Client: A phenylalanine juts from a target helix at this site, beside a partly acidic loop. The target is a mycothiol-dependent enzyme of the maleylpyruvate isomerase family: MTSLADYTAAHRIAYDELTSVIASLSDVQLAAQSLCPDWDIRACVAHAVGIDKALTGWVPDPEDLFDFGIAAQFMEEAASMSPAEFISAVAAIADARVADLESLDPSVVDEPSMTPVGPQAYGNFLQIRVFDLWVHNRDIAIPLGIELPDGGPTAEQALNEVHRSMGYIAGKKIGLEDGMSMTVEVTGGTPRTMHVAVDGRAGLVDSLADPTFTLTADTETFVMLACGRVDPQARIDAGRISWTGDDEWGEKAARNLRFTM

My starting minibinder has 90 residues: MNFKKFLRVVRKFFQEEFGDQYKDLSDDILKLIENFDEDDMEEIEEVKKELKKMFKEFEKKGADKLSTKELLILQLIMDFFFSFGDDDDD

The predicted pose of the binder on its target:
Amino acid sequence: MTSLADYTAAHRIAYDELTSVIASLSDVQLAAQSLCPDWDIRACVAHAVGIDKALTGWVPDPEDLFDFGIAAQFMEEAASMSPAEFISAVAAIADARVADLESLDPSVVDEPSMTPVGPQAYGNFLQIRVFDLWVHNRDIAIPLGIELPDGGPTAEQALNEVHRSMGYIAGKKIGLEDGMSMTVEVTGGTPRTMHVAVDGRAGLVDSLADPTFTLTADTETFVMLACGRVDPQARIDAGRISWTGDDEWGEKAARNLRFTM
Amino acid sequence: MNFKKFLRVVRKFFQEEFGDQYKDLSDDILKLIENFDEDDMEEIEEVKKELKKMFKEFEKKGADKLSTKELLILQLIMDFFFSFGDDDDD
Repeated sequence: MTSLADYTAAHRIAYDELTSVIASLSDVQLAAQSLCPDWDIRACVAHAVGIDKALTGWVPDPEDLFDFGIAAQFMEEAASMSPAEFISAVAAIADARVADLESLDPSVVDEPSMTPVGPQAYGNFLQIRVFDLWVHNRDIAIPLGIELPDGGPTAEQALNEVHRSMGYIAGKKIGLEDGMSMTVEVTGGTPRTMHVAVDGRAGLVDSLADPTFTLTADTETFVMLACGRVDPQARIDAGRISWTGDDEWGEKAARNLRFTM
Repeated sequence: MNFKKFLRVVRKFFQEEFGDQYKDLSDDILKLIENFDEDDMEEIEEVKKELKKMFKEFEKKGADKLSTKELLILQLIMDFFFSFGDDDDD
């Protein structure tokens, strides 16, 4: 069970990663397109940390939400900041959020909270925030050609979020049929083997002797494909995702991992 | 999950943030809350699709009436509530 301290450490790592990416960006680079179609790099970063600014001091509540106006205000202010002002503001937001999490009773992870997927434990919301930060760090780093670490506690928690959705991905997005199965081998700094079998419905299983196919990808490729952020063809061509076993279904899987907007 | 509770939180939030500008959307969300079986997964998915359409339409109609900050708030809300699940956008 992931503790408040574990989530807090993962937030700190994600923020340090983020600030390192933006530390020397010019106005021109901040205006470049992120992997999010709606946002340049400045707006993508401001959106991500703006949510965390709004969550700072917010008491988890399954019947109400944090103030999105706080996030919107920051995005609006950030649009005219110099690069130095922007990095300073982002760092201040990050420091305030980490301090806030450190101040909370560890049991807060069990408190009911509204989340993007409806009412759940606050810990589940914290995991979604770690996942979102990890992904947005790559939404800005990939267009800039900046390589980020492919392992560590933040990557593990981001992968956990995709991992728990594998039944949905296999069944609804890939479209595996009854009696079919798949293995996913995540390589690199966050090695993980995941197995899904369809027996009436798609679900995670502990092992497979003879999966219909095996999909292999590094952590960045797997997670960013699951979020629809990168082109499957480009990652296939680069050898960053591949498959063995049934060729048609393996290719279909590599092209249909997306479970988020 | 308690999906009607989720919709009531969405509606409450919009009433608080947008007031009169939100009135038509608030009324439409209330109709959705009243008119589906929250124990039927197919009905839940249909309600999510309708809600997403309603927010996109509100964003389009609001472009001339809402401030830049209010449009950002609306975008943030849509990203928050619709980030997970079906990706059948056109």

Consultant: None of these binders has been made or assayed; structures and outcomes alike are predictions. Mutations always refer to the binder.

Client: How does K69P+L72F change binding? In helix 4, K69 hydrogen-bonds to target Q73, and L72 rests against target A72, M75 and E76.

Consultant: It erodes predicted binding. F72 keeps the same partners, but P69 touches target E76 and loses the hydrogen bond. That loss may matter, though either mutation could be responsible.

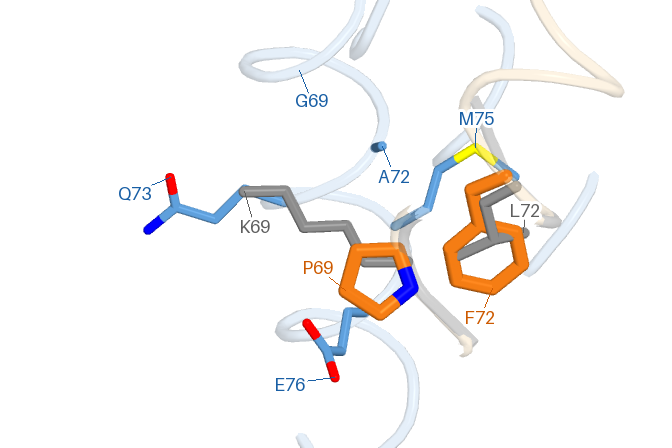
K69P+L72F near target Q73, M75 and E76, with old side chains gray, new ones orange and target residues blue. In every panel, a dashed line is a polar contact in that particular model; some don't hold up in repeat predictions, and the text doesn't count them.

Client: What does K5R+F80I do to the bound state? K5 in helix 1 forms a salt bridge with target E63; F80 in helix 4 nestles among target L65, F66, F68, T115, P116 and F125.

Consultant: The modelled complex is destabilised. R5 keeps the bridge, while I80 reaches only target I51, F68 and P116, probably underfilling the ring's pocket.

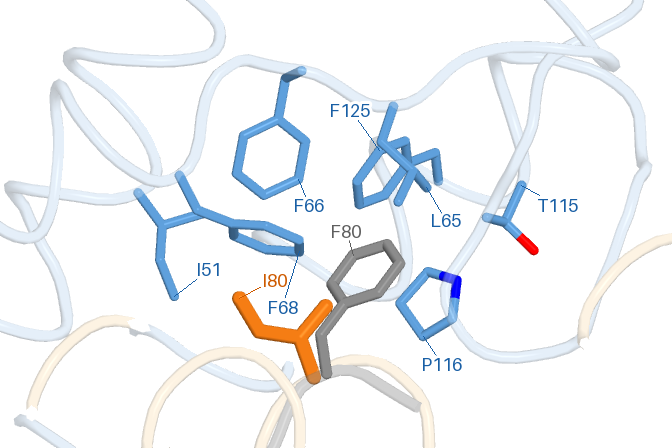
F80I with target I51, F66, F68, P116 and F125.

Client: Is F6M+G85Y an improvement? F6 in helix 1 touches target M114 and G118. G85, in the tail, shares a backbone hydrogen bond with target F259.

Consultant: Yes, a predicted improvement, making this design the incumbent. M6 keeps those neighbours. Y85 retains the backbone bond, lies against target S165, Y168 and F259, and hydrogen-bonds to S165 and, through its backbone, Y168. Tyrosine plausibly fills space that glycine leaves empty, although its effect isn't isolated.

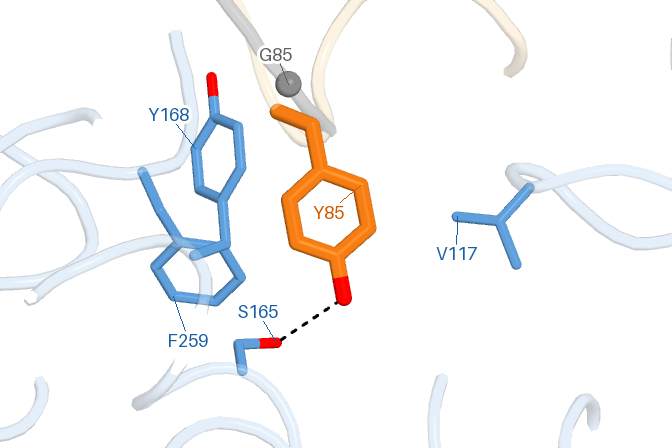
G85Y with target S165, Y168 and F259.

Client: Is I73L+D87N predicted to bind more strongly or weakly? I73 in helix 4 meets target F68, G69 and A72; tail residue D87 grazes target Y168 and K172.

Consultant: More weakly than the incumbent, by prediction. N87 settles against Y168, but L73 loses G69. Leucine's shape may fit less well, though the contacts don't settle it.

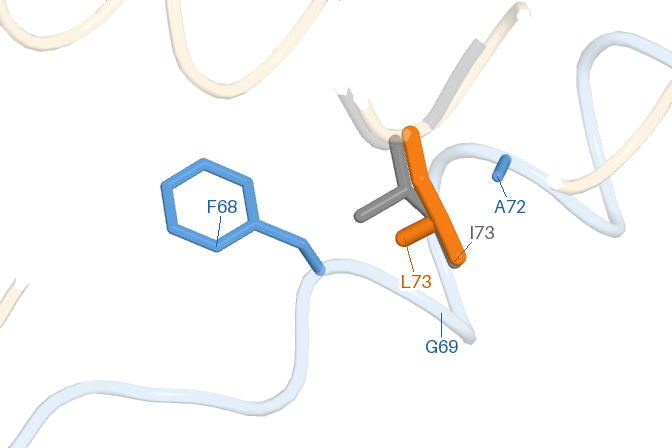
I73L with target F68, G69 and A72.

Client: If I drop V9I+E45Y, do I miss a better predicted binder? V9 in helix 1 touches target E63, D64, L65 and M114; E45 in helix 3 pairs with target K172.

Consultant: No, predicted binding is about the same, so the incumbent stays. I9 loses D64 and L65, while Y45 trades the salt bridge for contact with target Y168 and K172. Gains and losses may cancel.

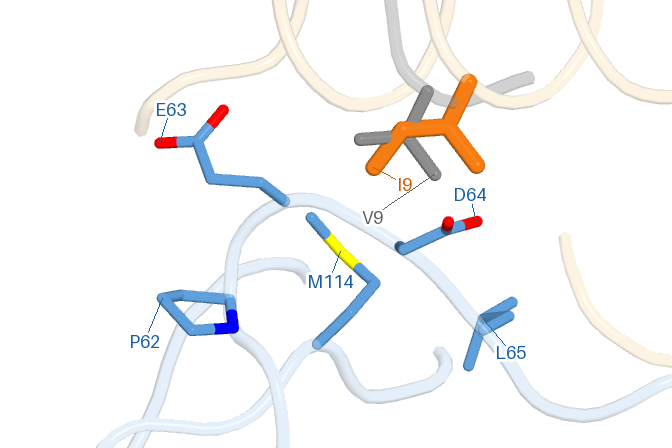
V9I with target E63, D64, L65 and M114.

Client: How does L76V affect binding? L76 in helix 4 sits among target H47, F68, A71, A72 and M75.

Consultant: It erodes computed binding. V76 retains only F68 and A71, so valine seems too short for this largely hydrophobic hollow.

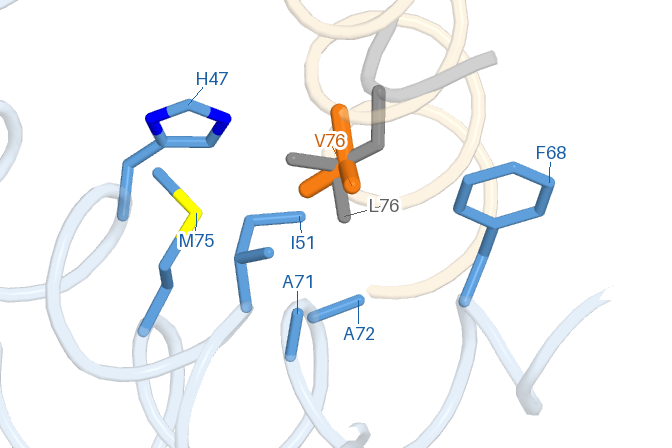
L76V with target H47, F68, A71 and M75.

Client: What is the impact of F80L on the complex? The incumbent's F80 contacts target F66, F68, T115, P116 and F125.

Consultant: The bound state is predicted to be less stable. L80 loses T115 and F125, suggesting that hydrophobicity without the ring's reach is insufficient.

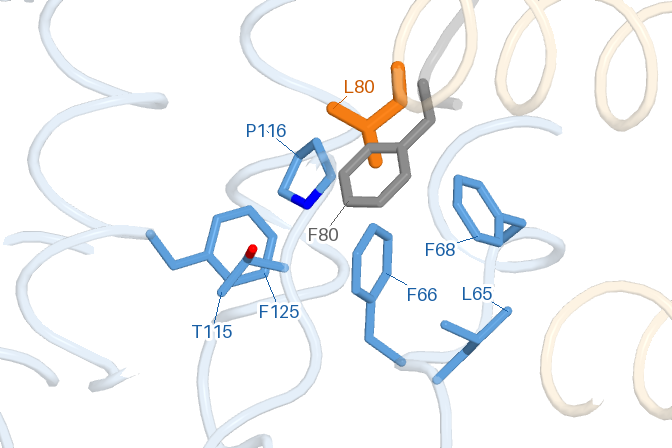
F80L with target F68, T115, P116 and F125.

Client: Does F13Q+I73V improve modelled binding? F13 in helix 1 leans on target L65 and F68; I73 touches target F68, G69 and A72.

Consultant: Yes, in the predictions, and both mutations carry forward. Q13 still touches F68 and hydrogen-bonds to the backbone of target F66, while V73 keeps only F68. An amide may suit this loop's available backbone, but the credit can't be divided.

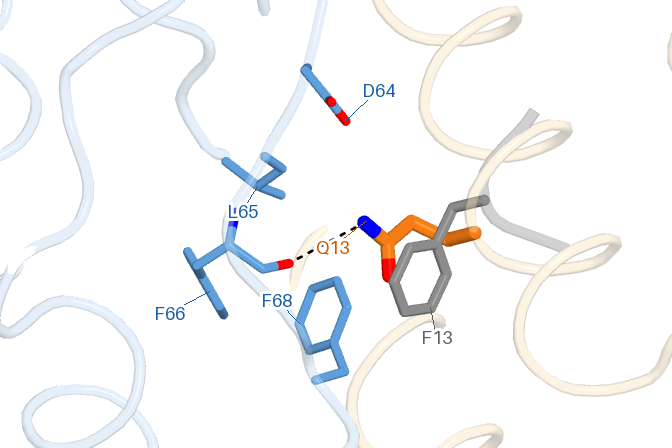
F13Q with target L65, F66 and F68.

Client: Is V9F+D89E expected to be stronger or weaker? V9 lies against target E63, D64, L65 and M114; tail residue D89 has no lasting partner.

Consultant: Weaker, as modelled. F9 keeps those neighbours and E89 stays free, but binder K5 loses its bridge to E63 and binder M6 loses M114. The bulky ring may displace them.

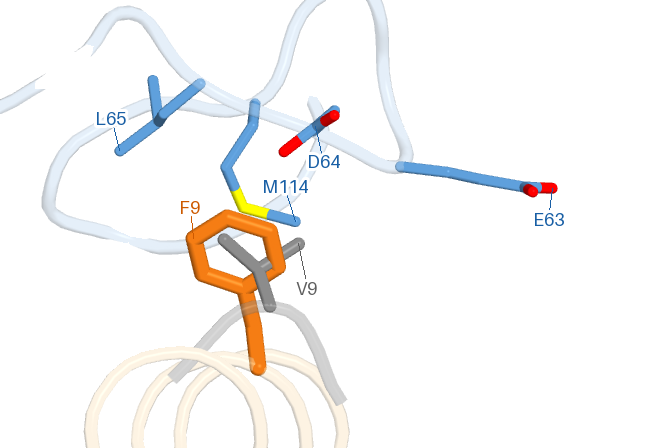
V9F with target E63, D64, L65 and M114.

Client: Would skipping K5R+V9I+K12E cost me a gain in computed binding? K5 and V9 both touch target E63, and K12, also in helix 1, forms a salt bridge with target D64.

Consultant: No, skip it; predicted binding declines. R5 keeps its bridge and I9 its neighbours, but E12 loses contact. Placing a negative charge beside an acidic loop is a likely cause, though not an isolated one.

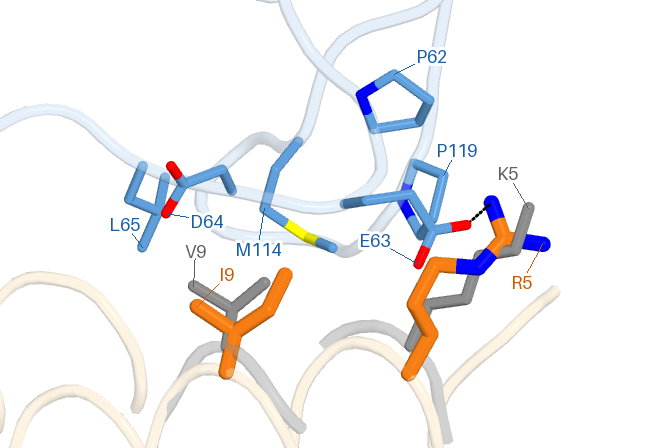
K5R+V9I with target E63, D64 and M114.

Client: How does F82L change binding? F82, at the end of helix 4, only brushes target M261.

Consultant: It leaves predicted binding about as is, and isn't kept. L82 has no persistent contact, so this position seems peripheral.

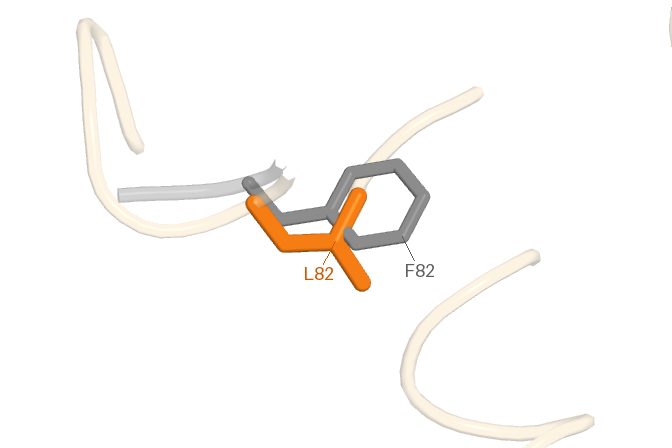
F82L, with no target residue near enough to draw.

Client: How does the bound state fare with F80V+F82Y? F80 fills its pocket between target F68, P116 and F125, while F82 skims target M261.

Consultant: It is greatly destabilised in the predictions. V80 holds only F68 and P116, and Y82 hardly reaches target T260 and M261. Given the other replacements at 80, the emptied pocket is the likelier cause.

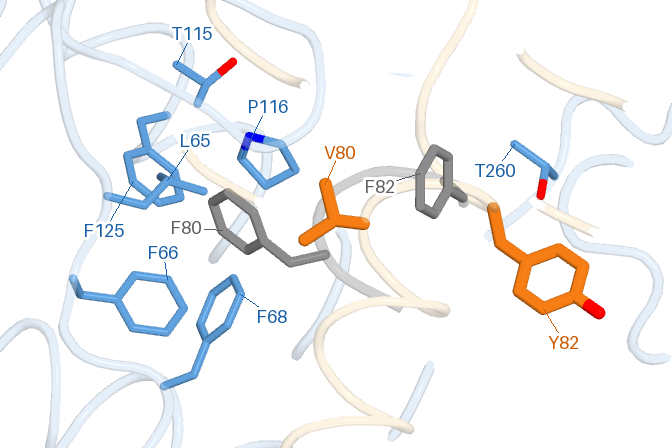
F80V+F82Y with target F68, P116, F125 and T260.

Client: Is F81E an improvement? F81 in helix 4 covers target L65 and F68.

Consultant: No, a large predicted regression. E81 makes no stable contact. A carboxylate favours water, and presumably leaves that hydrophobic patch uncovered.

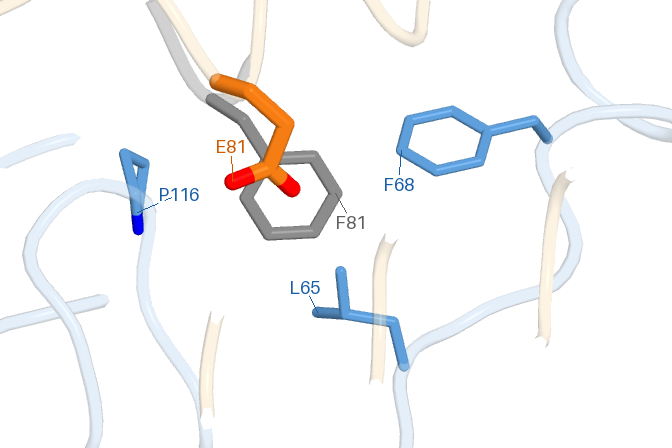
F81E with target L65, F68 and P116.

Client: Is E17H expected to make a stronger or weaker binder? E17 in helix 1 has no regular partner in the incumbent.

Consultant: Stronger, by prediction, so it becomes the incumbent. H17 hydrogen-bonds to target D67, and binder D79 gains a hydrogen bond to target H47. E17 lies near D67 in the starting design, so histidine may also relieve charge repulsion.

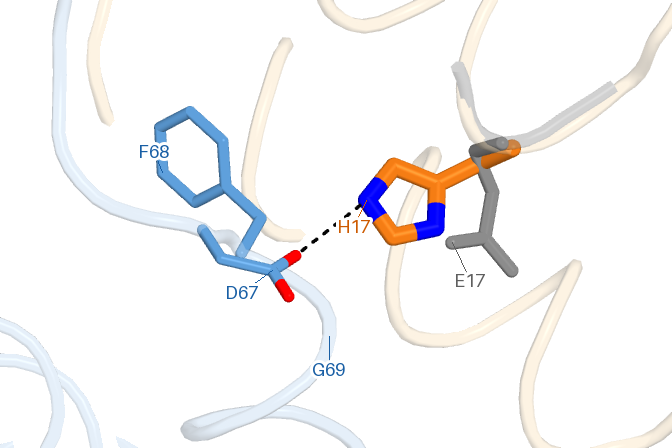
E17H with target D67, F68 and G69.

Client: Would I miss a better predicted binder by dropping Q13L+L76I? Q13 bonds to the backbone of target F66; L76 occupies the hollow by target H47 and M75.

Consultant: No, drop it; binding is expected to decline. I76 keeps leucine's partners. L13 touches target F68 but cannot make the amide's hydrogen bond, and binder H17 loses its bond to target D67. Those polar losses may explain it, though isoleucine's branching could contribute.

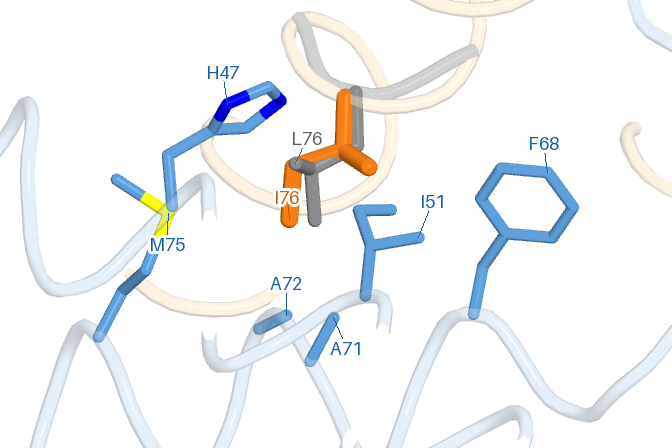
L76I with target H47, F68, A71 and M75.

Client: What does N2G+I44A+D86S do to binding? Loop residue N2 touches target P119, and I44 in helix 3 has no steady partner. Tail residue D86 touches target M261 and bonds through its backbone to target K173.

Consultant: It boosts predicted binding, and the mutations are kept. G2 and S86 merely graze the target, A44 stays clear, and binder M6 gains target V117. The contacts don't readily explain the improvement.

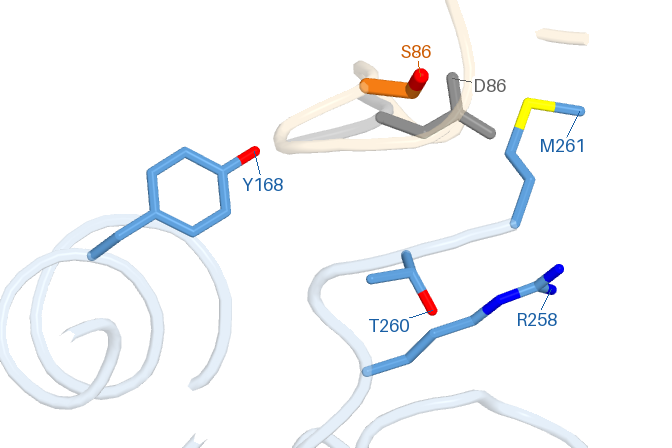
D86S with target Y168, R258, T260 and M261.

Client: Which design comes out best?

Consultant: That one, with N2G+F6M+F13Q+E17H+I44A+I73V+G85Y+D86S. It is predicted to bind far better than the start, with a confidently modelled interface: MGFKKMLRVVRKQFQEHFGDQYKDLSDDILKLIENFDEDDMEEAEEVKKELKKMFKEFEKKGADKLSTKELLVLQLIMDFFFSFYSDDDD

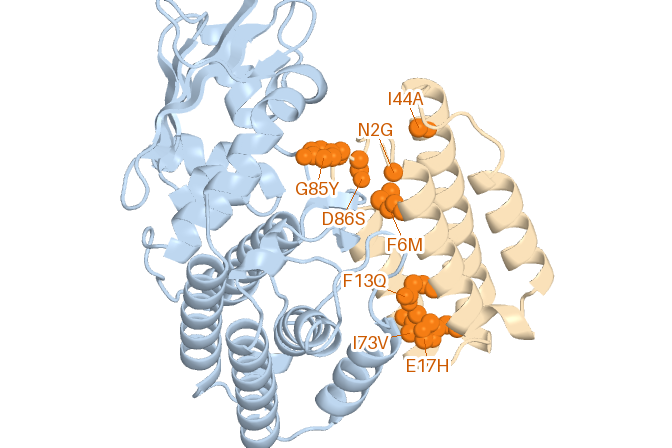
The final complex, with the target pale blue, the binder pale orange and the changed side chains as orange spheres.

Client: So what does this target want from a binder?

Consultant: The predictions favour a hydrophobic face on helix 4 around target F68: leucine at 76 for reach, and phenylalanines at 80 and 81 to fill the pocket and cover its edge. In the tail, binder F84, never varied, lies against target P116, I128 and F131, while binder S83 and Y85 pair with the backbone of target M261 and F259. Tyrosine at 85 adds packing and hydrogen bonding, though it arrives together with M6.

Along helix 1, they favour partners for the acidic loop: lysines at 5 and 12 facing target E63 and D64, a compact hydrophobic residue at 9, glutamine at 13 for the target backbone, and histidine at 17 for target D67. Of these, only H17 is supported by a single mutation.

They argue against shrinking 76 or 80 and against an acid at 81. With less certainty, they also disfavour proline at 69, a ring at 9 and negative charge facing the acidic loop.